# Side-chain changes in a minibinder against ATP phosphoribosyltransferase

The target was ATP phosphoribosyltransferase from Acidobacteriota.

Target sequence, possibly a single domain of the protein: MVTLALPKGRLFEPVTALLEQGGFSVAAALRSNPRRLVLEDGELRVVVVKDADVPAYVSQGVADGGFVGLDHILEAGADLLRLRRFSFGQCRMCLLARGDRPVPSMTKPFRLATKYPRLAQKLLRQRGLWAEVVPLAGSVELAATLDLAPLVLDLVETGTTLRENGLMIVETWLSVAPYFVANRGSWATGFEALRAVLHRLGGGHEELSDH

Starting binder sequence: SLLDEESIDELIELVEKSDYSPKTKEAVKKILKSGPFKKAFKKIAKAVKGKKTVKGKRLAAAKILMEFALEYGYDELLPAIGDAVNKLIKKKSQ

This is the structural model for those sequences.
Amino acid sequence: MVTLALPKGRLFEPVTALLEQGGFSVAAALRSNPRRLVLEDGELRVVVVKDADVPAYVSQGVADGGFVGLDHILEAGADLLRLRRFSFGQCRMCLLARGDRPVPSMTKPFRLATKYPRLAQKLLRQRGLWAEVVPLAGSVELAATLDLAPLVLDLVETGTTLRENGLMIVETWLSVAPYFVANRGSWATGFEALRAVLHRLGGGHEELSDH
Amino acid sequence: SLLDEESIDELIELVEKSDYSPKTKEAVKKILKSGPFKKAFKKIAKAVKGKKTVKGKRLAAAKILMEFALEYGYDELLPAIGDAVNKLIKKKSQ
Repeated sequence: MVTLALPKGRLFEPVTALLEQGGFSVAAALRSNPRRLVLEDGELRVVVVKDADVPAYVSQGVADGGFVGLDHILEAGADLLRLRRFSFGQCRMCLLARGDRPVPSMTKPFRLATKYPRLAQKLLRQRGLWAEVVPLAGSVELAATLDLAPLVLDLVETGTTLRENGLMIVETWLSVAPYFVANRGSWATGFEALRAVLHRLGGGHEELSDH
Repeated sequence: SLLDEESIDELIELVEKSDYSPKTKEAVKKILKSGPFKKAFKKIAKAVKGKKTVKGKRLAAAKILMEFALEYGYDELLPAIGDAVNKLIKKKSQ
């Protein structure tokens, strides 16, 4: 029995489709039971968790593997294997501002609101920038429009929601891709079932990182 | 011995026949020809020698390959390298 951590958010549908394409019966069970957080069907147990929590579930061994974006991997700093990069669900980690104003100066300390405070600190250091990071659990769009912070760091896929809320992209700081991640212990012990799962997910979706 | 340096040429052939992307195959083949991999492969050969079953041999190899991949930043290529090694172990055990 292989346990996988599935993300609730933007990756839920494409990951469910990937499982269906791999012939896993749990995919149909997920679609028929959208409110269930734990499902077991055939060879898989699936735990549906917040995207931000997937790295912890995998690194702590509650799940043998999981699906999660690079944003959450880097934010958590979790000890895990990144075994497969996917071509679906690509997005960008962008610096955002209100479009109805001049872009705030970054030559002096500023406030930066984000759901990714640890990643933001890393990216600020890399760029030689000084900011007070204001951590948020949710709606970063609201933080910008109500002036909690002049600048926001968040994911952008298409920009539609961004433009609808009067926001503009100032800079793109990171390309974000989804990964299959694995617990080191589960992989190192020759966990053949986990490896078989990864192989069934391999058709046509493999993309090597450019690091 | 079941595994030797000539077995690395067999690994390269197994990678070439795989379903991985051309970019992945190219990257893996470069690694398989590298000095660090040759050193890791000698450790694998020694570790599998004392195992009686294909499963035991594959487990021993998997631990060494994971440590190698993490040391050199090759964890994205670990599935492809591991698949080739697992196939070679099965082939050599028949």

All structures and effects on binding described here were computed by prediction, and none was measured in a laboratory.

## Step 1: L78V

The mutation L78V, in helix 5 of the binder, was predicted to impair binding. The leucine had rested against target residues L81, L83 and W187, whereas the valine variant could not be placed reliably on the target. Valine is also hydrophobic, but it is shorter and less suited to a helix, so it may have failed to fill this nonpolar patch. The starting sequence remained the working design.

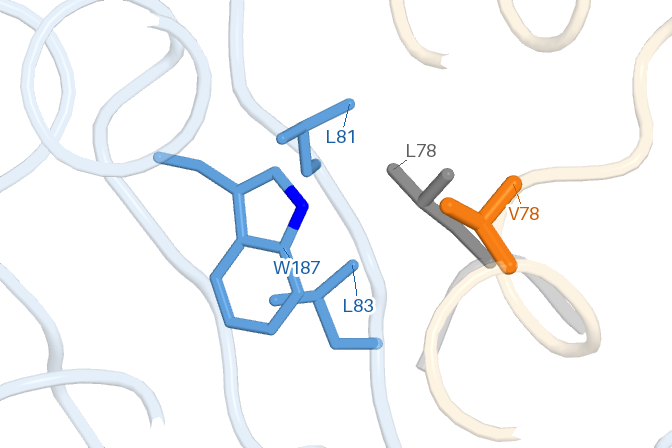
L78V laid onto the earlier design's pose, with the old side chain in gray, the new one in orange, and target residues L81, L83 and W187 in blue. Only one of the repeated predictions is pictured each time, with dashes for its possible hydrogen bonds; some don't hold up in repeat predictions, and the text doesn't count them.

## Step 2: G82T and N86H

Together, G82T and N86H in helix 5 brought a large predicted gain. Binder G82 had made no consistent contact, and N86 had only grazed target R195. The new threonine lay against target W187 and F191, the histidine also met F191, and binder M66 gained contact with W187. Covering these aromatic side chains probably extended the buried surface, although the benefit could not be assigned to either mutation alone. Both entered the working design.

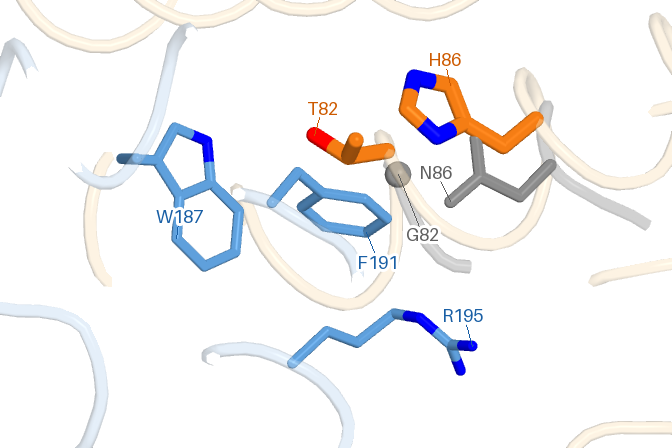
G82T and N86H with target residues W187, F191 and R195.

## Step 3: P79V

P79V, also in helix 5, was predicted to improve binding and was kept. Proline had contacted target L83, W187 and L198, of which valine retained W187. The backbone of binder A62 gained a hydrogen bond to W187, while binder S21 lost its backbone bond to target E206 and binder M66 lost contact with target A188. These contacts did not readily explain the gain. Replacing the rigid proline may have let the helix settle more favorably.

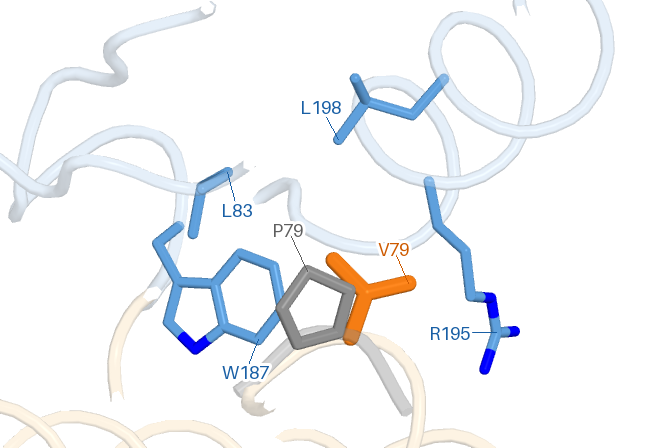
P79V with target residues L83, W187, R195 and L198.

## Step 4: D83N

D83N in helix 5 gave a predicted loss. The aspartate had lain against target R195 and formed a salt bridge with it, which asparagine replaced with a hydrogen bond. Binder K23 also lost contact with target L208. Because aspartate and asparagine are nearly the same shape, the result suggested that the negative charge mattered opposite the arginine. The working design kept D83.

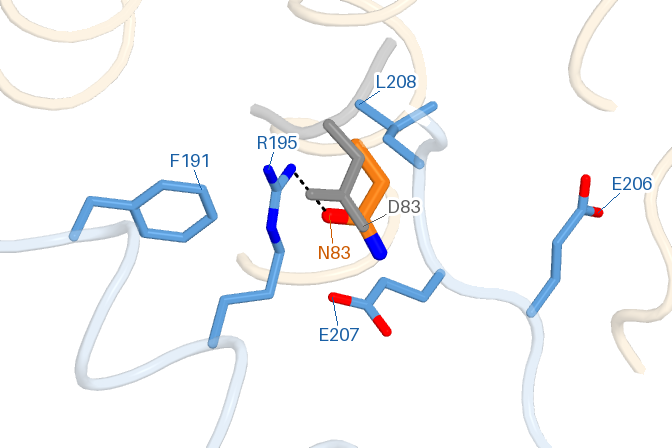
D83N with target residues including F191, R195 and L208.

## Step 5: A62R

In helix 4, A62R produced a predicted gain. Alanine had bonded to target W187 through its backbone. Arginine instead made a hydrogen bond to the backbone of target A188 and leaned on F191. Its long side chain offers both a packing surface and a polar tip, a combination that apparently outweighed the loss of a salt bridge between binder R58 and target E192. R62 was carried forward.

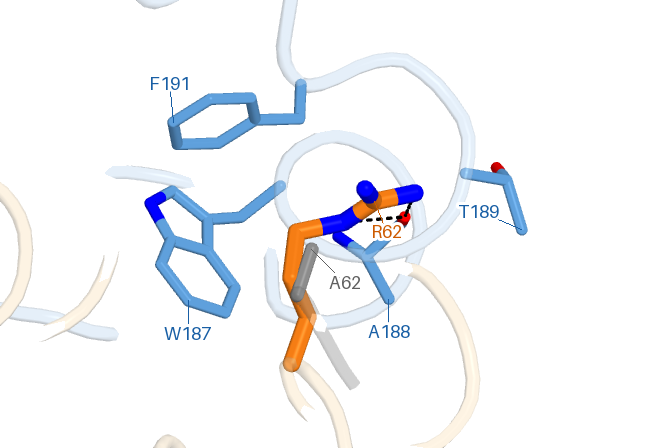
A62R with target residues W187, A188, T189 and F191.

## Step 6: T24K

The helix 2 mutation T24K was predicted to improve binding and joined the working design. Where threonine had only brushed target L208, lysine lay against it and formed a salt bridge with target E206. Binder K23 gained a hydrogen bond to the L208 backbone, and binder Y74 and E76 both reached target H211. With a hydrocarbon stem and a positive end, lysine seemed well matched to the mixed nonpolar and acidic character of the target's C-terminal loop.

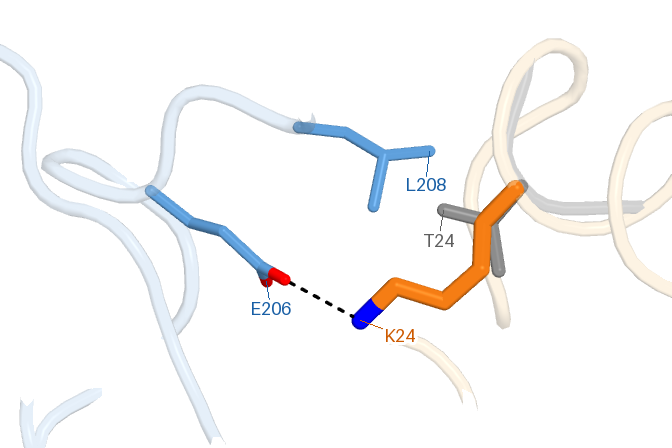
T24K with target residues E206 and L208.

## Step 7: E76M

A predicted loss followed E76M in helix 5. The glutamate had contacted target R85, Y179, S209 and H211, with hydrogen bonds to the side chain and backbone of S209. Methionine preserved the main-chain bond to target R82 and most of the packing, and added target R84, but gave up H211 and the bonds to S209.

Elsewhere, contacts around target R195 were rearranged, and binder K23 and L77 lost interactions with the C-terminal loop. Nonpolar packing appeared to be a poor substitute for the hydrogen bonds of a carboxylate, and E76 stayed.

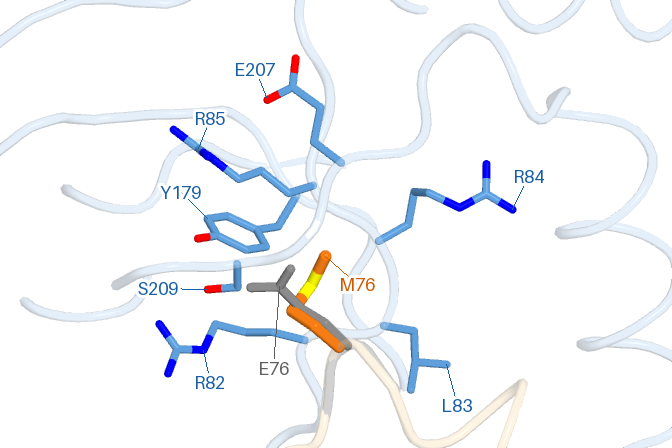
E76M with target residues including R82, R84, R85, Y179 and S209.

## Step 8: K24A and K30P

K24A and K30P, both in helix 2, were jointly predicted to impair binding. Alanine lost the salt bridge to target E206 and scarcely reached L208. Binder K30 had been only marginally in touch with target H211, and proline had no regular partner. Binder Y74 and E76 also lost contacts with the C-terminal loop, although binder D19 gained one with target H205. The missing salt bridge, helix distortion by proline, or both could have been responsible. Neither mutation was kept.

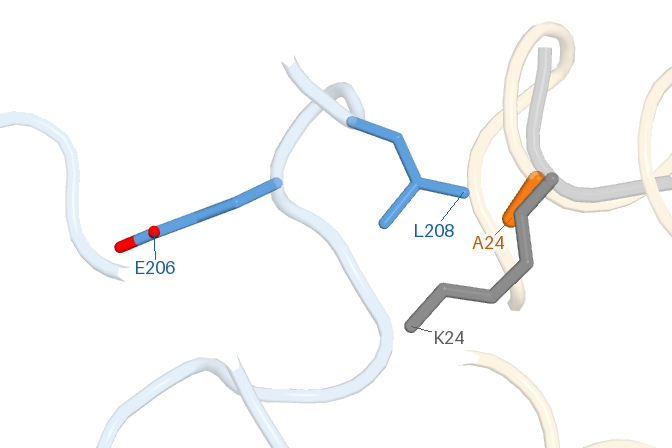
K24A with target residues E206 and L208.

## Step 9: D75P

D75P in helix 5 caused a large predicted loss. The aspartate had rested on target R82 and hydrogen-bonded to its backbone, whereas proline merely skimmed target R82 and L83. Binder K23, E76 and D83 lost interactions as well. The exposed backbone of a strand favors polar partners, and the proline ring cannot serve as one. It may also have disturbed the neighboring binder backbone. D75 was retained.

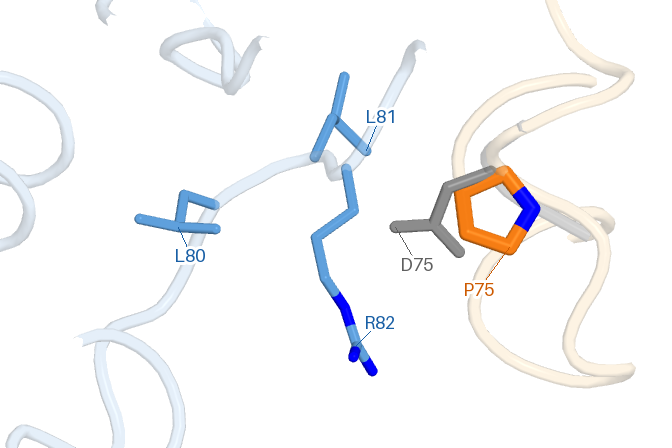
D75P with target residues L80, L81 and R82.

## Step 10: E67K

E67K in helix 4 left predicted binding essentially unchanged. The glutamate had made only glancing contact with target R184, and lysine found no lasting partner. Tolerance of a full charge reversal suggested that this position contributed little, despite the nearby arginine. The mutation was not adopted.

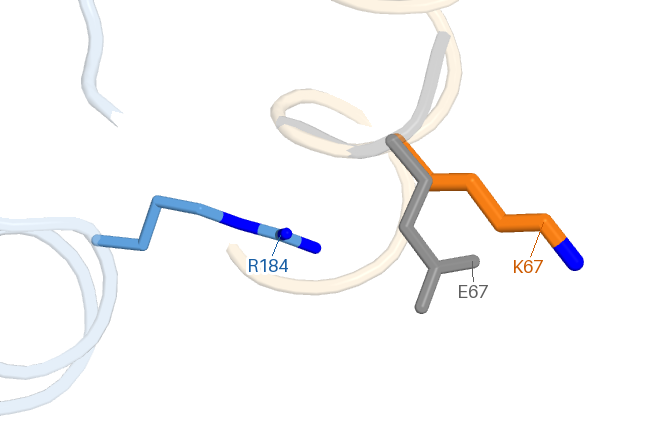
E67K with target residue R184.

## Step 11: R62Y and E67M

Combining R62Y and E67M in helix 4 led to a large predicted loss. Tyrosine hydrogen-bonded to target W187 and contacted W187 and A188, but lacked the arginine's bond to the A188 backbone and its contact with F191. Binder M67 stayed largely clear of the target. Binder M66 and L78 both lost contact with W187, binder E76 lost target R85, and binder K24 came close to the like charge of target R84.

The stiff ring may have displaced the tryptophan's other partners. The tolerance seen at position 67 made R62Y the likelier cause, but it was not tested alone. Both mutations were discarded.

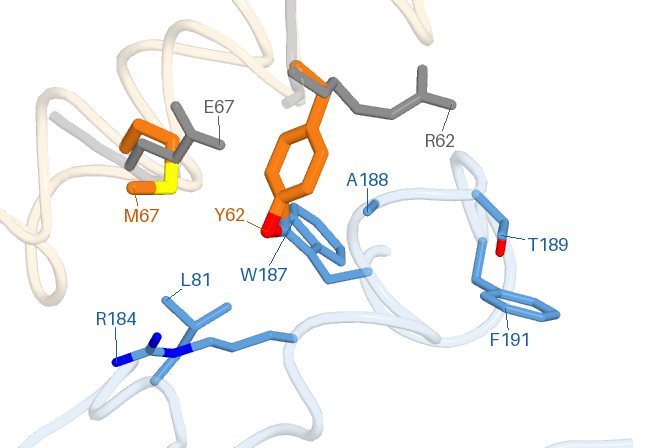
R62Y and E67M with target residues including R184, W187, A188 and F191.

## Step 12: L77Y

With L77Y in helix 5, predicted binding stayed about the same. Leucine had touched target L208 and H211, and tyrosine held only L208. Binder Y74 and E76 also lost H211, and binder K23 lost its bond to the L208 backbone, while binder K24 added packing against target E206. The contacts with H211 therefore seemed dispensable or easily compensated. The working design kept L77.

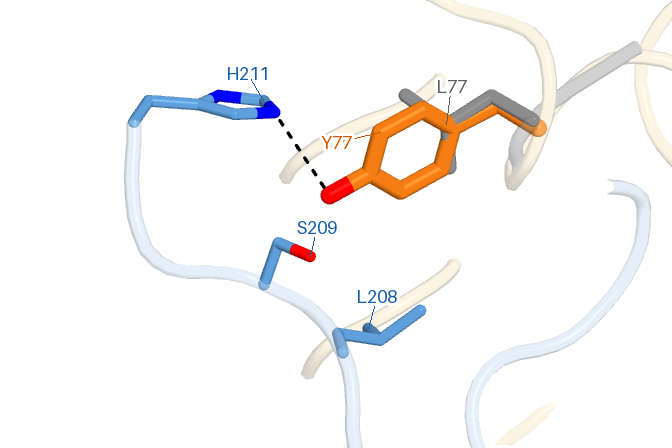
L77Y with target residues L208, S209 and H211.

## Step 13: L78R

L78R in helix 5 was predicted to impair binding severely. The leucine had sat among target L81, L83 and W187, and with arginine no dependable binding arrangement emerged. Burying a charge among nonpolar groups is costly, and the longer chain may not have fitted. Taken with L78V, this suggested that the site selected for both shape and hydrophobicity. L78 stayed in place.

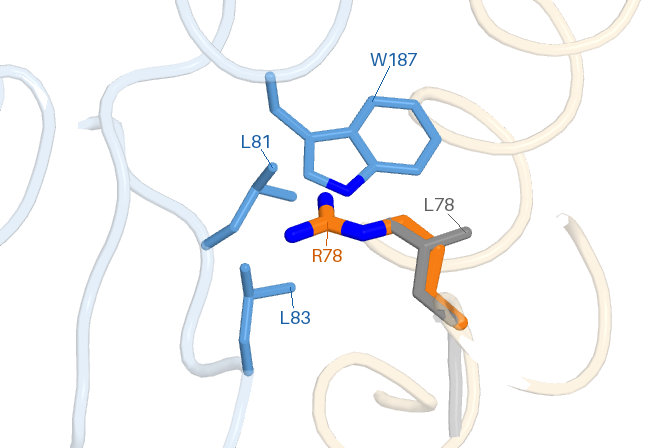
L78R laid onto the earlier design's pose, with target residues L81, L83 and W187.

## Step 14: V79W and H86W

The helix 5 pair V79W and H86W gave a large predicted loss. Binder V79 by then touched the target only lightly, whereas W79 spread across target W187, F191, R195, L198 and H199. Binder W86 kept the histidine's contact with F191 and added target E192 and R195.

However, binder D75 and K23 lost their hydrogen bonds to the target backbone, binder Y74 lost target H211, and binder K87 approached the similarly charged R195. One or both bulky rings may have shifted the binder, adding local contact at the expense of the overall fit. Neither was carried forward.

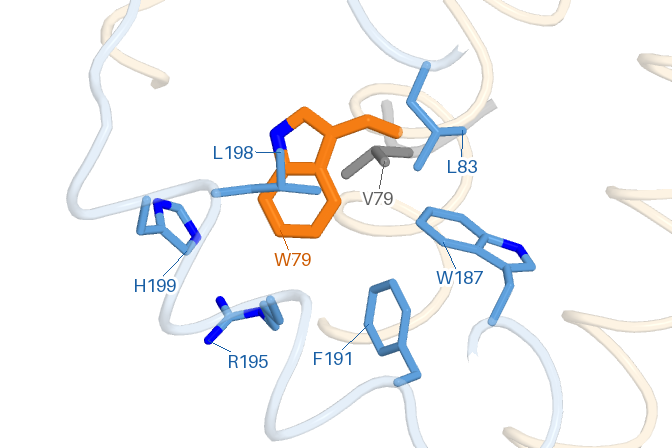
V79W with target residues including W187, F191, R195, L198 and H199.

## Step 15: R62M

R62M in helix 4 was predicted to impair binding. Methionine maintained contact with target F191 and also lay against W187 and A188, but its side chain could not reproduce the hydrogen bond to the A188 backbone. Alanine and tyrosine had lacked that bond too, which supported it as a reason for the preference for arginine. R62 was retained.

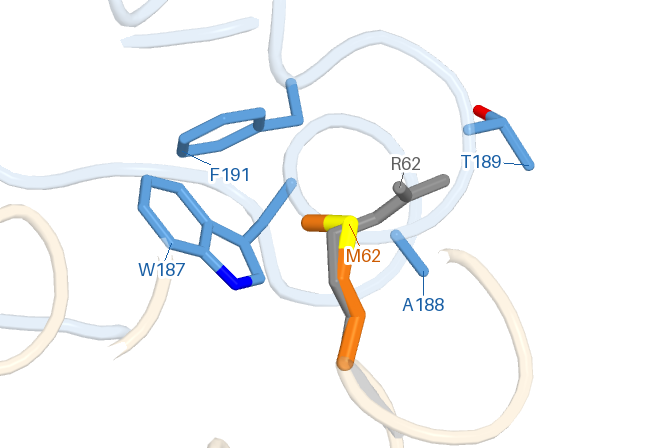
R62M with target residues W187, A188, T189 and F191.

## Step 16: E26K and L59K

E26K in helix 2 and L59K in helix 4 were together predicted to be neutral. Binder position 26 had no persistent contact with either side chain. Binder L59 had rested on target A188, and lysine only grazed A188 and T189. Binder R62 gained hydrogen bonds with target W187, which may have offset the reduced packing. The working design was left as it was.

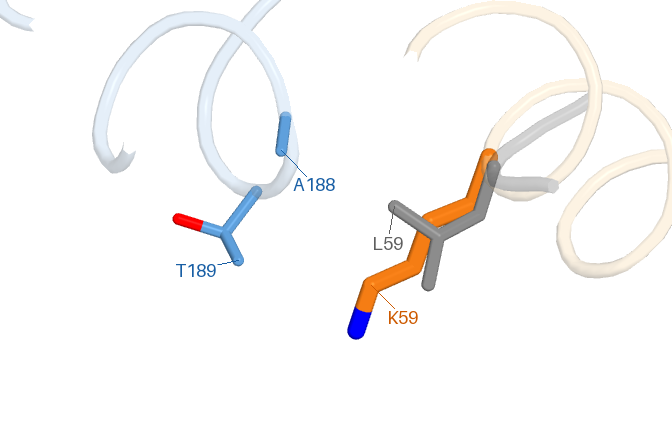
L59K with target residues A188 and T189.

## The resulting design

The best design carried T24K, A62R, P79V, G82T and N86H. It showed a large predicted gain over the starting binder, and its interface was modelled with confidence.

Final binder sequence: SLLDEESIDELIELVEKSDYSPKKKEAVKKILKSGPFKKAFKKIAKAVKGKKTVKGKRLAARKILMEFALEYGYDELLVAITDAVHKLIKKKSQ

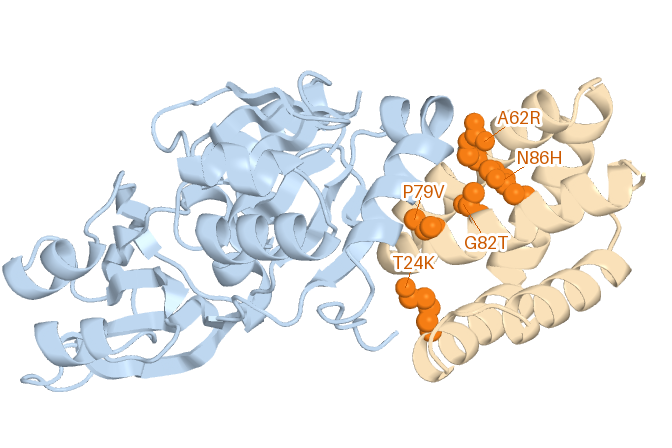
The whole final complex, with the target in pale blue, the binder in pale orange, and side chains that differ from the start as orange spheres.

## What the target wanted from a binder

The predictions favored a closely fitted hydrophobic center, with binder L78 against target L81, L83 and W187. Binder M66 and L70 adjoined this patch but were never varied. The binder pair T82 and H86 extended coverage over target W187 and F191, and valine was preferred to proline at position 79.

Around this center, the predictions favored specific polar partners. Binder D83 and K24 complemented the charges of target R195 and E206, respectively. Binder R62 bonded to the backbone of target A188, binder D75 to that of target R82, and binder E76 to target S209. Binder positions 26, 59, 67 and 77 tolerated the changes tried without benefit.

The predictions argued against shortening or charging binder L78, neutralizing D83, placing proline at 75, or exchanging R62 or E76 for methionine. They also disfavored K24A with K30P, R62Y with E67M, and paired tryptophans at 79 and 86, whose broader contact came with the loss of hydrogen bonds elsewhere.